The target is the ribosomal silencing factor RsfS from a Deltaproteobacteria bacterium. Its site here is a largely hydrophobic surface of helices, strands and loops with acidic residues at the edges, and the binder is an antibody Fv.

Target sequence: MAPSRGREIREDKGVSLEKSLLVARLMQDKKAQDVVVLDLRELASFTDYFVICTGRSDRQVQAIAEHLEMELRALTFRPTAVEGLGAARWVLMDLGDVVVHIFQKEVREFYDLEGLWSDAPRLDLPPEFQSAGVEEEEDIGTEST

Starting design: VH: EVQLVESGGGLIQPGGSLRLSCAASGLTISDHNMHWVRQAPGKGLEWVSVLAKSGSASYADSVKGRFTISRNNSKNTLYLQMNSLRAEDTAIYYCARQRHLPLDSWGQGTLVTVSS VL: DIQMTQSPSSVSASVGDRVTITCRASQGFEFNLAWYQQKPGKAPQLLIYAGDKRASGVPPRFSGSGSGTDFTLTITSLQPEDFASYYCQQDNMNFSATFGGGTKVEIK

Folding the sequences together gives this model.
Amino acid sequence: MAPSRGREIREDKGVSLEKSLLVARLMQDKKAQDVVVLDLRELASFTDYFVICTGRSDRQVQAIAEHLEMELRALTFRPTAVEGLGAARWVLMDLGDVVVHIFQKEVREFYDLEGLWSDAPRLDLPPEFQSAGVEEEEDIGTEST
Amino acid sequence: EVQLVESGGGLIQPGGSLRLSCAASGLTISDHNMHWVRQAPGKGLEWVSVLAKSGSASYADSVKGRFTISRNNSKNTLYLQMNSLRAEDTAIYYCARQRHLPLDSWGQGTLVTVSS
Amino acid sequence: DIQMTQSPSSVSASVGDRVTITCRASQGFEFNLAWYQQKPGKAPQLLIYAGDKRASGVPPRFSGSGSGTDFTLTITSLQPEDFASYYCQQDNMNFSATFGGGTKVEIK
């Protein structure tokens, strides 16, 4: 009787969780907006987590994707697939146990993966991952708008 | 209850124009991505166009430049303006609502026949 | 764009049979794949979404599965109302969608 994924999470041996949090931090390095981690372990068999973010332009989406690919390769987390990098409207990186989604805002709203997976728990991210930093960078100070 | 009702189909000669309508009840069209999907007689489903809730539109290559998707929010109605019609455009045209990813609500379709 | 290859194009079966329909995509996003049922003379209806989730009111004899680029719809005990055409569908990443060619399930 081997423990399930739930036991691995309780033992805090979640390599997939650590990989998800690493991806979220790397997204923040490139000023990604609205970073979300969805826990799919009880809802899907094809992956454990989605990590979703928004880039403000095709250039920023590409920059986020390239940053992730470079840093993850250095840590031996090579993607098994990368889709959509050319147009950079929606970049998907399949890491097996984690699937990364980098959207332009309109595309994120169009596909609404968060609605499709609305039963998936959202992970509480540390305060530095919440959108406040990205929104404050977009806001050139309250006095200079 | 969601209902989508297409109209405006009919017989038209090649090169002609038609405008299809899709009247919605039980949903607000501007809150959703709305699609046109067609089915030629005896054939499979072919995606035609989407109007995103944001107002952006996308088209299949086979209709790009000839068809225009639009909506009138006050009438809660989706439209497909079809110009330069060809025999290959003969089909039943369905409108469909995308709630998240799938097309979860479909109309019953309106037949467009392009024939001389 | 994603290309979808659906097989078989038709299958003859009897009430009570197990029917398997496959769909191969040129790109694999299991969370994007949907299956639709279309009865003769009727509009399509959503059957399965996100690869394996049944739409509201769909009986448990319908199941979806698959990974990567290969997806399967299974009917485990065919009923008279299941004689219909079935289509898979996956979104393209550029606001478009692609349907498979369809599978007609007929009475043997």
């Amino acid at each position: 009787m081997a423990p399930s994924r739930g036991r691995e999470i309780r033992e805090d041996k979640g390599v997939s969780l650590e990989k998800s949090l690493l991806v979220a931090r790397l997204m923040q390095d490139k000023k990604a907006q609205d970073v979300v981690v969805l826990d799919l372990r009880e809802l899907a068999s094809f992956t454990d987590y989605f990590v979703i973010c928004t880039g403000r332009s095709d250039r920023q989406v590409q920059a986020i994707a390239e940053h992730l690919e470079m840093e993850l390769r250095a840590l031996t987390f090579r993607p098994t697939a990368v889709e959509g990098l050319g147009a950079a409207r929606w970049v998907l990186m399949d890491l097996g146990d984690v699937v990364v989604h980098i959207f332009q805002k309109e595309v994120r709203e169009f596909y609404d993966l968060e609605g499709l997976w609305s039963d998936a728990p959202r992970l509480d991210l540390p305060p530095e991952f919440q959108s406040a930093g990205v929104e404050e960078e977009e806001d050139i100070g309250t006095e200079s708008t | 209850e969601v209902q989508l009702v297409e109209s405006g189909g009919g017989l038209i000669q090649p090169g002609g124009s038609l405008r299809l309508s899709c009247a919605a009840s039980g949903l607000t069209i501007s809150d959703h991505n709305m699609h046109w999907v067609r089915q030629a007689p005896g054939k499979g489903l072919e995606w035609v166009s989407v109007l995103a809730k944001s107002g952006s539109a996308s088209y299949a290559d086979s209709v790009k430049g000839r068809f225009t998707i639009s909506r009138n929010n006050s009438k809660n109605t989706l439209y497909l303006q079809m110009n330069s019609l060809r025999a290959e455009d003969t089909a039943i045209y369905y409108c469909a609502r995308q709630r998240h990813l799938p097309l979860d609500s479909w109309g019953q379709g309106t037949l467009v026949t392009v024939s001389s | 764009d994603i290309q979808m290859t659906q097989s078989p194009s038709s299958v003859s079966a009897s009430v009570g049979d197990r029917v398997t329909i496959t769909c191969r995509a040129s790109q694999g996003f299991e969370f994007n794949l949907a299956w639709y049922q279309q009865k003769p003379g009727k509009a399509p209806q959503l059957l399965i979404y996100a690869g394996d989730k049944r739409a509201s009111g769909v009986p448990p004899r319908f199941s979806g599965s698959g990974s990567g680029t290969d997806f399967t719809l299974t009917i485990t005990s065919l009923q008279p109302e299941d004689f219909a055409s079935y289509y898979c569908q996956q979104d393209n990443m550029n606001f478009s969608a692609t349907f498979g060619g369809g599978t007609k399930v007929e009475i043997k």

Binder residues carry H: for the heavy chain or L: for the light chain and are numbered sequentially along each, while target residues have no prefix. At the start, the heavy-chain loops and CDR-L3 gather around the helical residues E106, F110, Y111 and L116, and L:F31 lies against F46, F50, W90, L92, H101, L113 and W117. Every structure and outcome here comes from computation, with nothing measured. Each candidate is compared with the template, the best design so far.

The swap L:M93L, in CDR-L3, gives a predicted loss. Methionine rests against E83, W90 and L92, whereas the leucine candidate cannot be placed reliably. A branched side chain may fit this strand surface less easily than a flexible one.

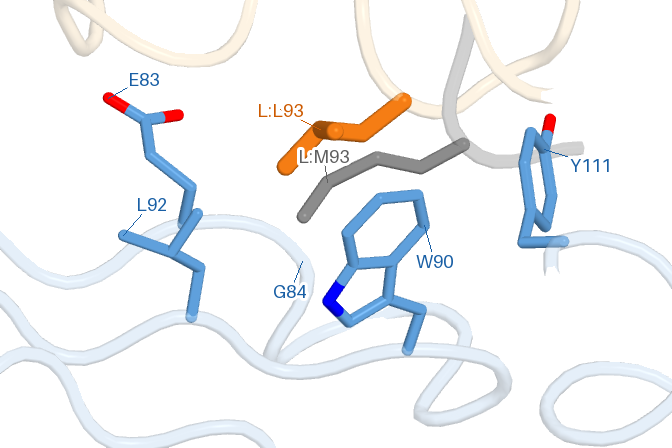
L:M93L near E83, W90 and L92, with the old side chain gray, the new one orange and target residues blue. The close-ups each come from a single predicted structure, whose polar contacts are dashed; the text counts only contacts that most of the models share.

With L:F95G, also in CDR-L3, the prediction is essentially unchanged. Glycine gives up the ring's packing against E106, V107, F110 and Y111 but keeps the backbone hydrogen bond to Y111, while nearby bonds reshuffle. The ring appears dispensable.

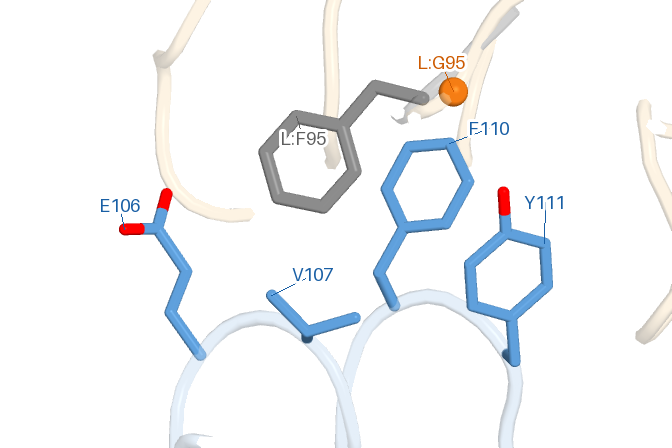
L:F95G beside E106, V107, F110 and Y111.

L:F95M scores above the template and is carried forward. Methionine keeps the F110 packing and the backbone bond to Y111, and H:H100 gains a hydrogen bond to the L116 backbone. Since the side chain touches less than before, any advantage probably lies in an easier fit.

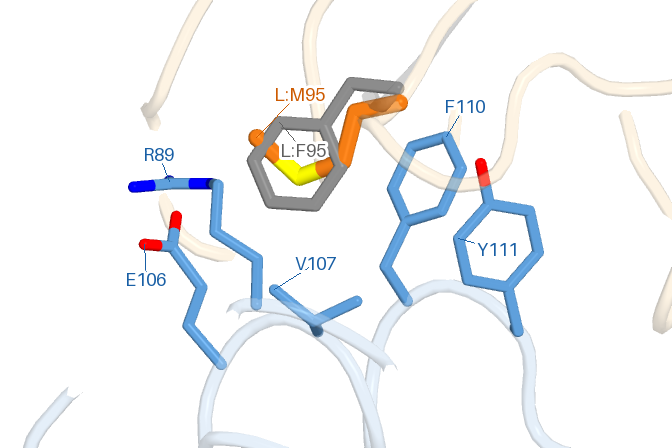
L:F95M with E106, V107, F110 and Y111.

For H:H100I, in CDR-H3, the predicted effect is negative. Isoleucine still covers G115 and L116, but it cannot make histidine's hydrogen bonds to D112 and the L116 backbone, which likely explains the drop.

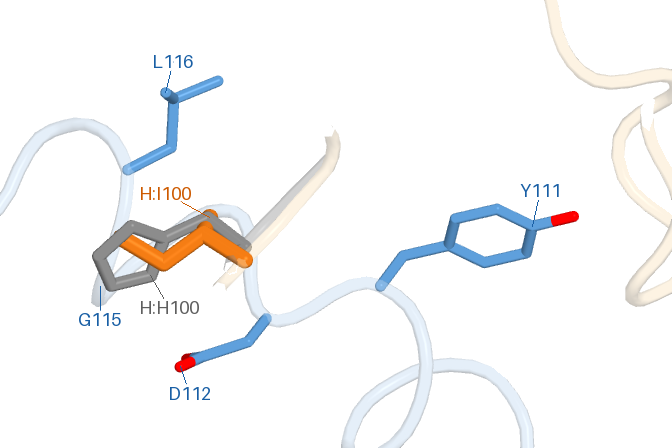
H:H100I near D112, G115 and L116.

Pairing H:H100F with L:N92V in CDR-L3 lowers predicted affinity. Phenylalanine likewise keeps the packing and loses the hydrogen bonds, while L:V92 makes a backbone bond to Y111, which asparagine only grazed. The swaps cannot be separated, but the result fits a preference for a polar group near D112.

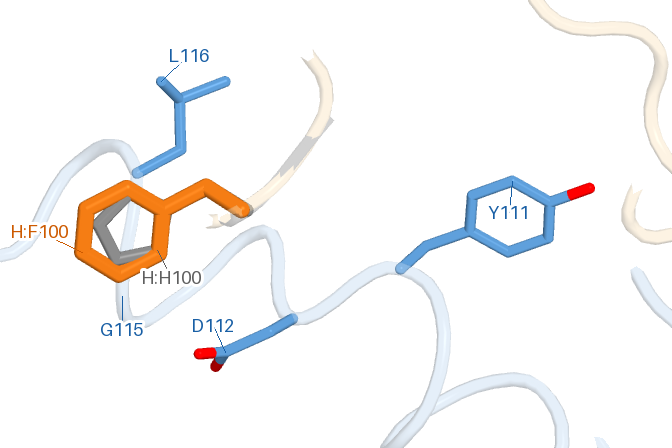
H:H100F near D112, G115 and L116.

H:Q98Y, in CDR-H3, brings a large predicted loss. Glutamine lies against F110 and hydrogen-bonds to its backbone, and with tyrosine no dependable binding arrangement emerges. The rigid ring may be too bulky here.

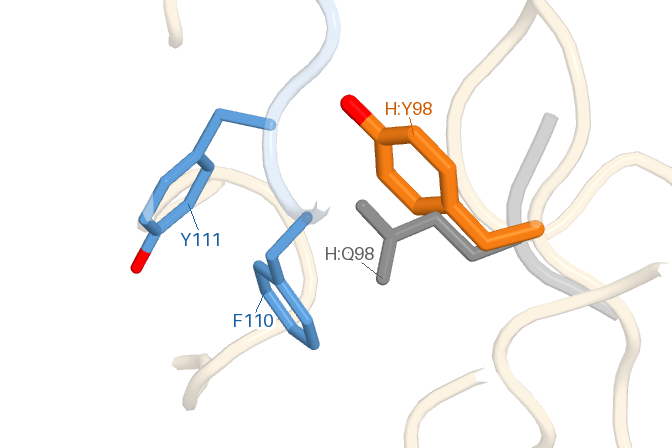
H:Q98Y laid onto the earlier design's pose, beside F110 and Y111.

Predicted affinity rises with L:A97F, which joins the template. This CDR-L3 alanine has no lasting contact with the target, but phenylalanine reaches F110 and Y111. The added aromatic packing seems to outweigh the loss of contacts from H:H100 to the L116 backbone and from H:L101 to L113.

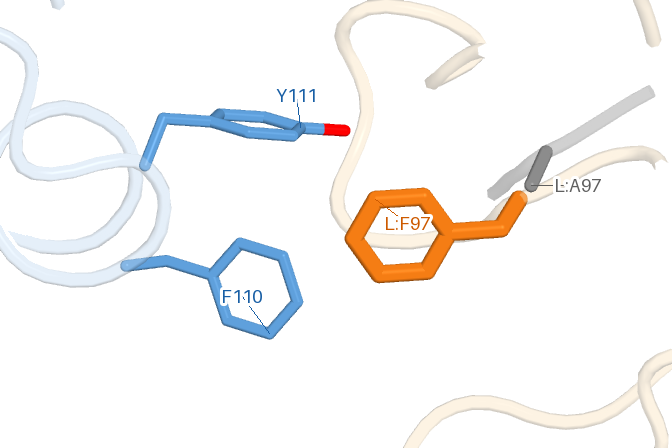
L:A97F with F110 and Y111.

L:N94D scores level with the template, so it is not kept. The CDR-L3 backbone still bonds to Y111, but asparagine's hydrogen bond to R89 disappears. Although aspartate could in principle pair with arginine, no such contact is modelled.

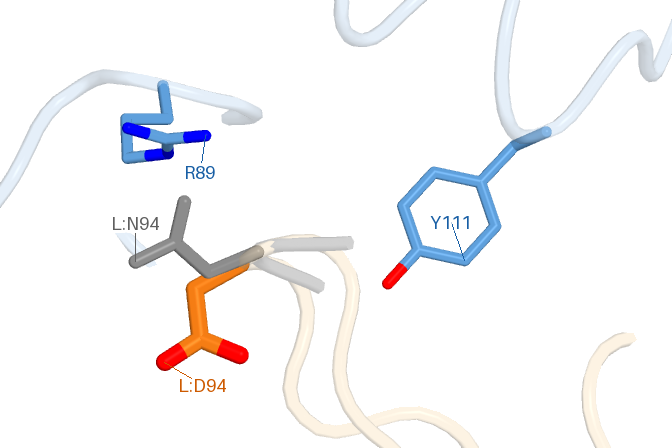
L:N94D near R89 and Y111.

The framework swap L:Y49F is neutral in the prediction and is also set aside. Either ring sits against L116, which suggests that the hydroxyl adds little.

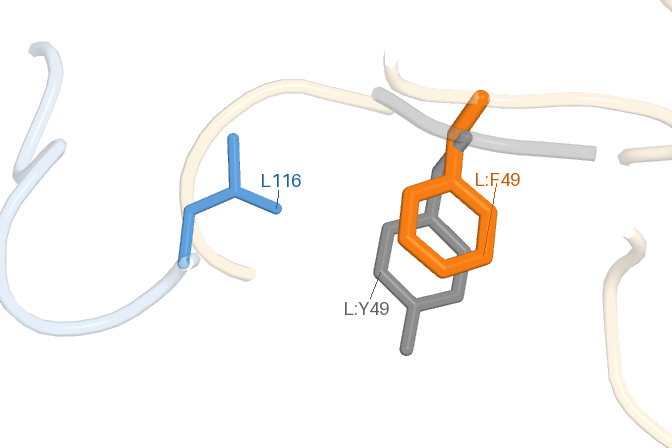
L:Y49F beside L116.

With L:M95K, predicted affinity falls sharply. In the current template, methionine contacts E106, V107 and F110, while the lysine candidate yields no trustworthy pose. Because glycine was tolerated earlier, lost packing is an unlikely explanation on its own. Burying a charge beside V107 and F110 is probably costly, even with E106 nearby.

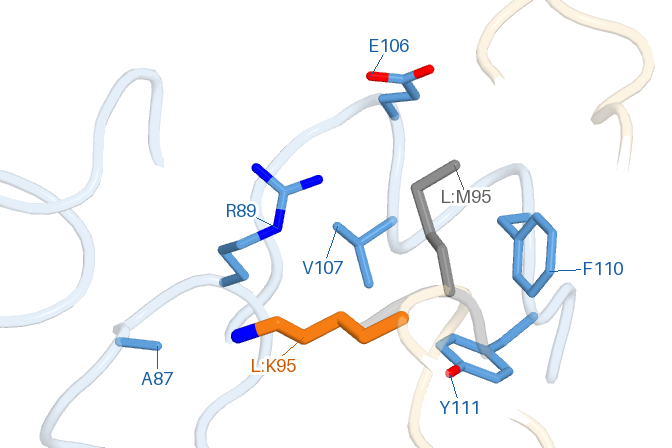
L:M95K laid onto the earlier design's pose, near E106, V107, F110 and Y111.

L:S96L makes no real predicted difference, and serine stays. This CDR-L3 residue only brushes Y111, and leucine finds no stable contact, so its extra hydrophobic surface apparently goes unused.

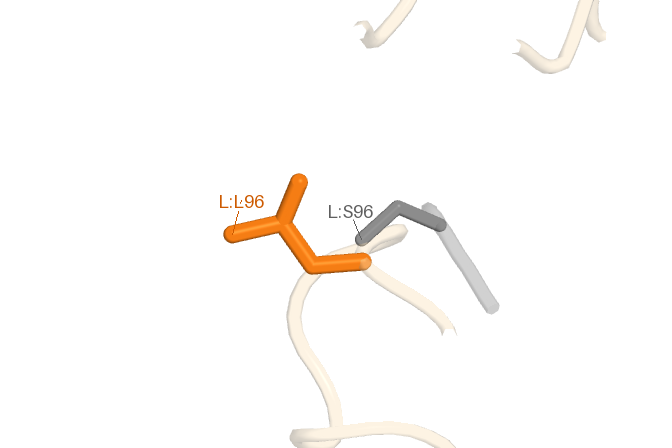
L:S96L, with no target residue close enough to be drawn.

The reversion L:M95F scores below the template. Phenylalanine contacts the same E106, V107 and F110, but its backbone bond to Y111 is missing. So are the hydrogen bonds from H:S54 and H:S56 to E106 and from H:Q98 to F110. The rigid ring may disturb its neighbours, and methionine is now preferred both with and without L:F97.

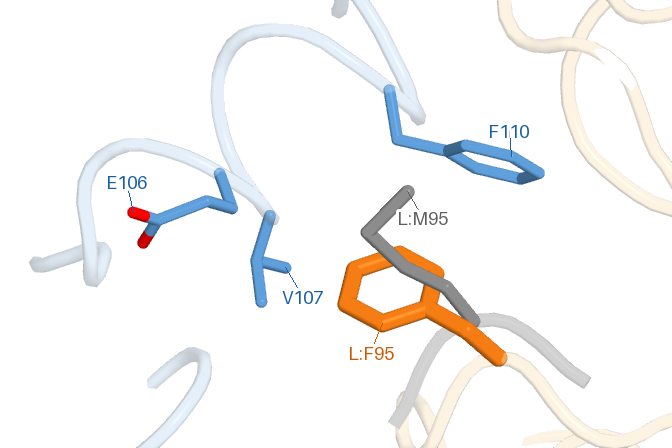
L:M95F near E106, V107 and F110, with the old binder laid onto the new pose.

Together, H:S56T in CDR-H2 and L:N32L in CDR-L1 give a predicted gain, and both enter the template. Threonine keeps the hydrogen bond to E106 and adds packing against it. Leucine settles onto W90, which asparagine hardly reached. Both add nonpolar contact, though neither can be credited alone, and the gain comes despite H:Q98 and L:M93 losing hydrogen bonds to F110 and Y111, respectively.

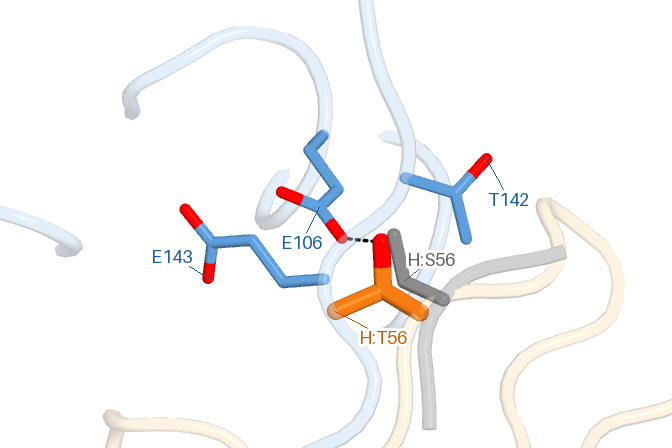
H:S56T with E106, T142 and E143.

The predicted effect of H:S54P, in CDR-H2, is negative. Serine only skims E106 in this template and proline makes no consistent contact, so the contacts explain little. Proline may constrain the loop, and it lacks the hydroxyl that bonded to E106 in earlier models.

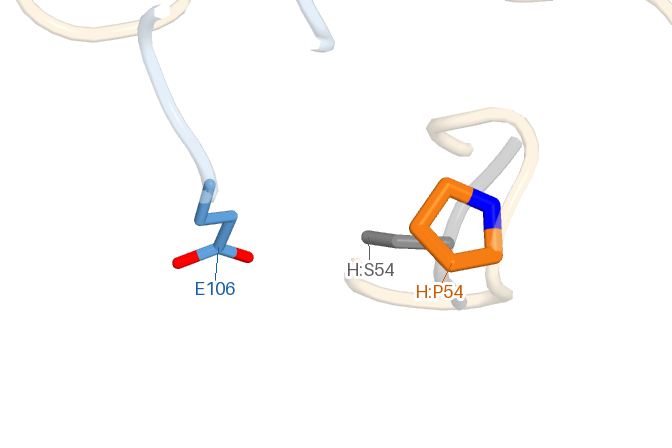
H:S54P beside E106.

Combining H:V50A in CDR-H2 with L:N94L scores far below the template. Alanine no longer reaches F110 as valine did. Leucine touches F110 and keeps the backbone bond to Y111, but gives up asparagine's hydrogen bond and packing with R89. L:F29 also shifts from F46 and V99 toward E83. Either swap could be responsible, although the neutral L:N94D result suggests that losing the R89 bond is not enough to explain it.

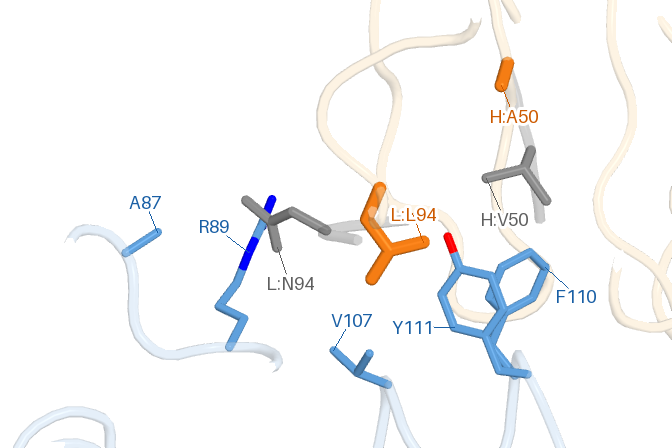
L:N94L and H:V50A near R89, V107, F110 and Y111.

L:D91A, in CDR-L3, raises predicted affinity and is adopted. Aspartate hydrogen-bonds to Y111 and lies against it, while alanine scarcely touches it. Elsewhere, H:Q98 regains its bond to the F110 backbone, H:S54 packs against E106 and L:Q27 bonds to E83, though some other packing is lost. Plausibly, holding a carboxylate among aromatic residues costs more than its hydrogen bond repays.

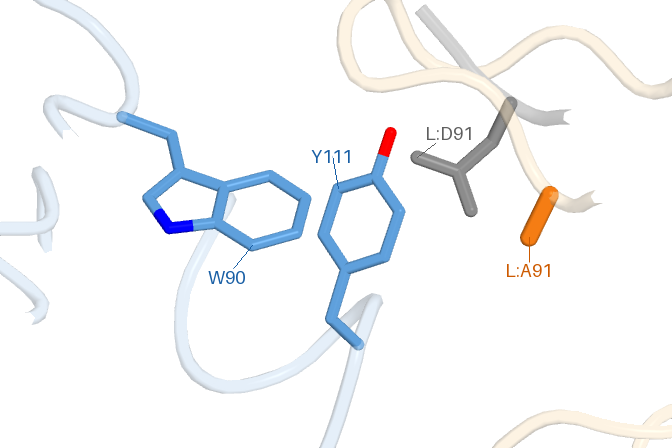
L:D91A with W90 and Y111.

That candidate is the best overall, carrying H:S56T, L:N32L, L:D91A, L:F95M and L:A97F. It scores far above the starting design, and its interface is modelled with confidence.

Final design: VH: EVQLVESGGGLIQPGGSLRLSCAASGLTISDHNMHWVRQAPGKGLEWVSVLAKSGTASYADSVKGRFTISRNNSKNTLYLQMNSLRAEDTAIYYCARQRHLPLDSWGQGTLVTVSS VL: DIQMTQSPSSVSASVGDRVTITCRASQGFEFLLAWYQQKPGKAPQLLIYAGDKRASGVPPRFSGSGSGTDFTLTITSLQPEDFASYYCQQANMNMSFTFGGGTKVEIK

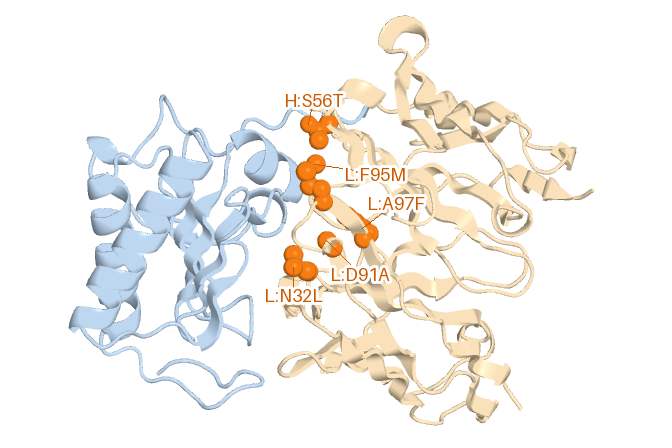
The final complex, with the target pale blue, the binder pale orange and side chains that differ from the start as orange spheres.

The predictions favor a binder that encloses F110 and Y111 with well-fitting nonpolar groups: flexible methionine at L:95, an aromatic ring at L:97 and small, uncharged alanine at L:91. H:V50, H:A52 and H:L101 add packing there, while H:N33, H:Q98 and the CDR-L3 backbone supply hydrogen bonds. The surface around W90 holds L:F31, which is never varied, along with L:L32 and L:M93, where methionine is preferred to leucine. L116 accepts either aromatic ring tried at L:49. At the acidic edges, the models favor hydrogen-bonding side chains, with histidine at H:100 for D112 and small hydroxyl residues at H:54 and H:56 for E106.

The predictions argue against lysine or phenylalanine at L:95, tyrosine at H:98, proline at H:54, a purely hydrophobic residue at H:100, and the pairing of H:V50A with L:N94L.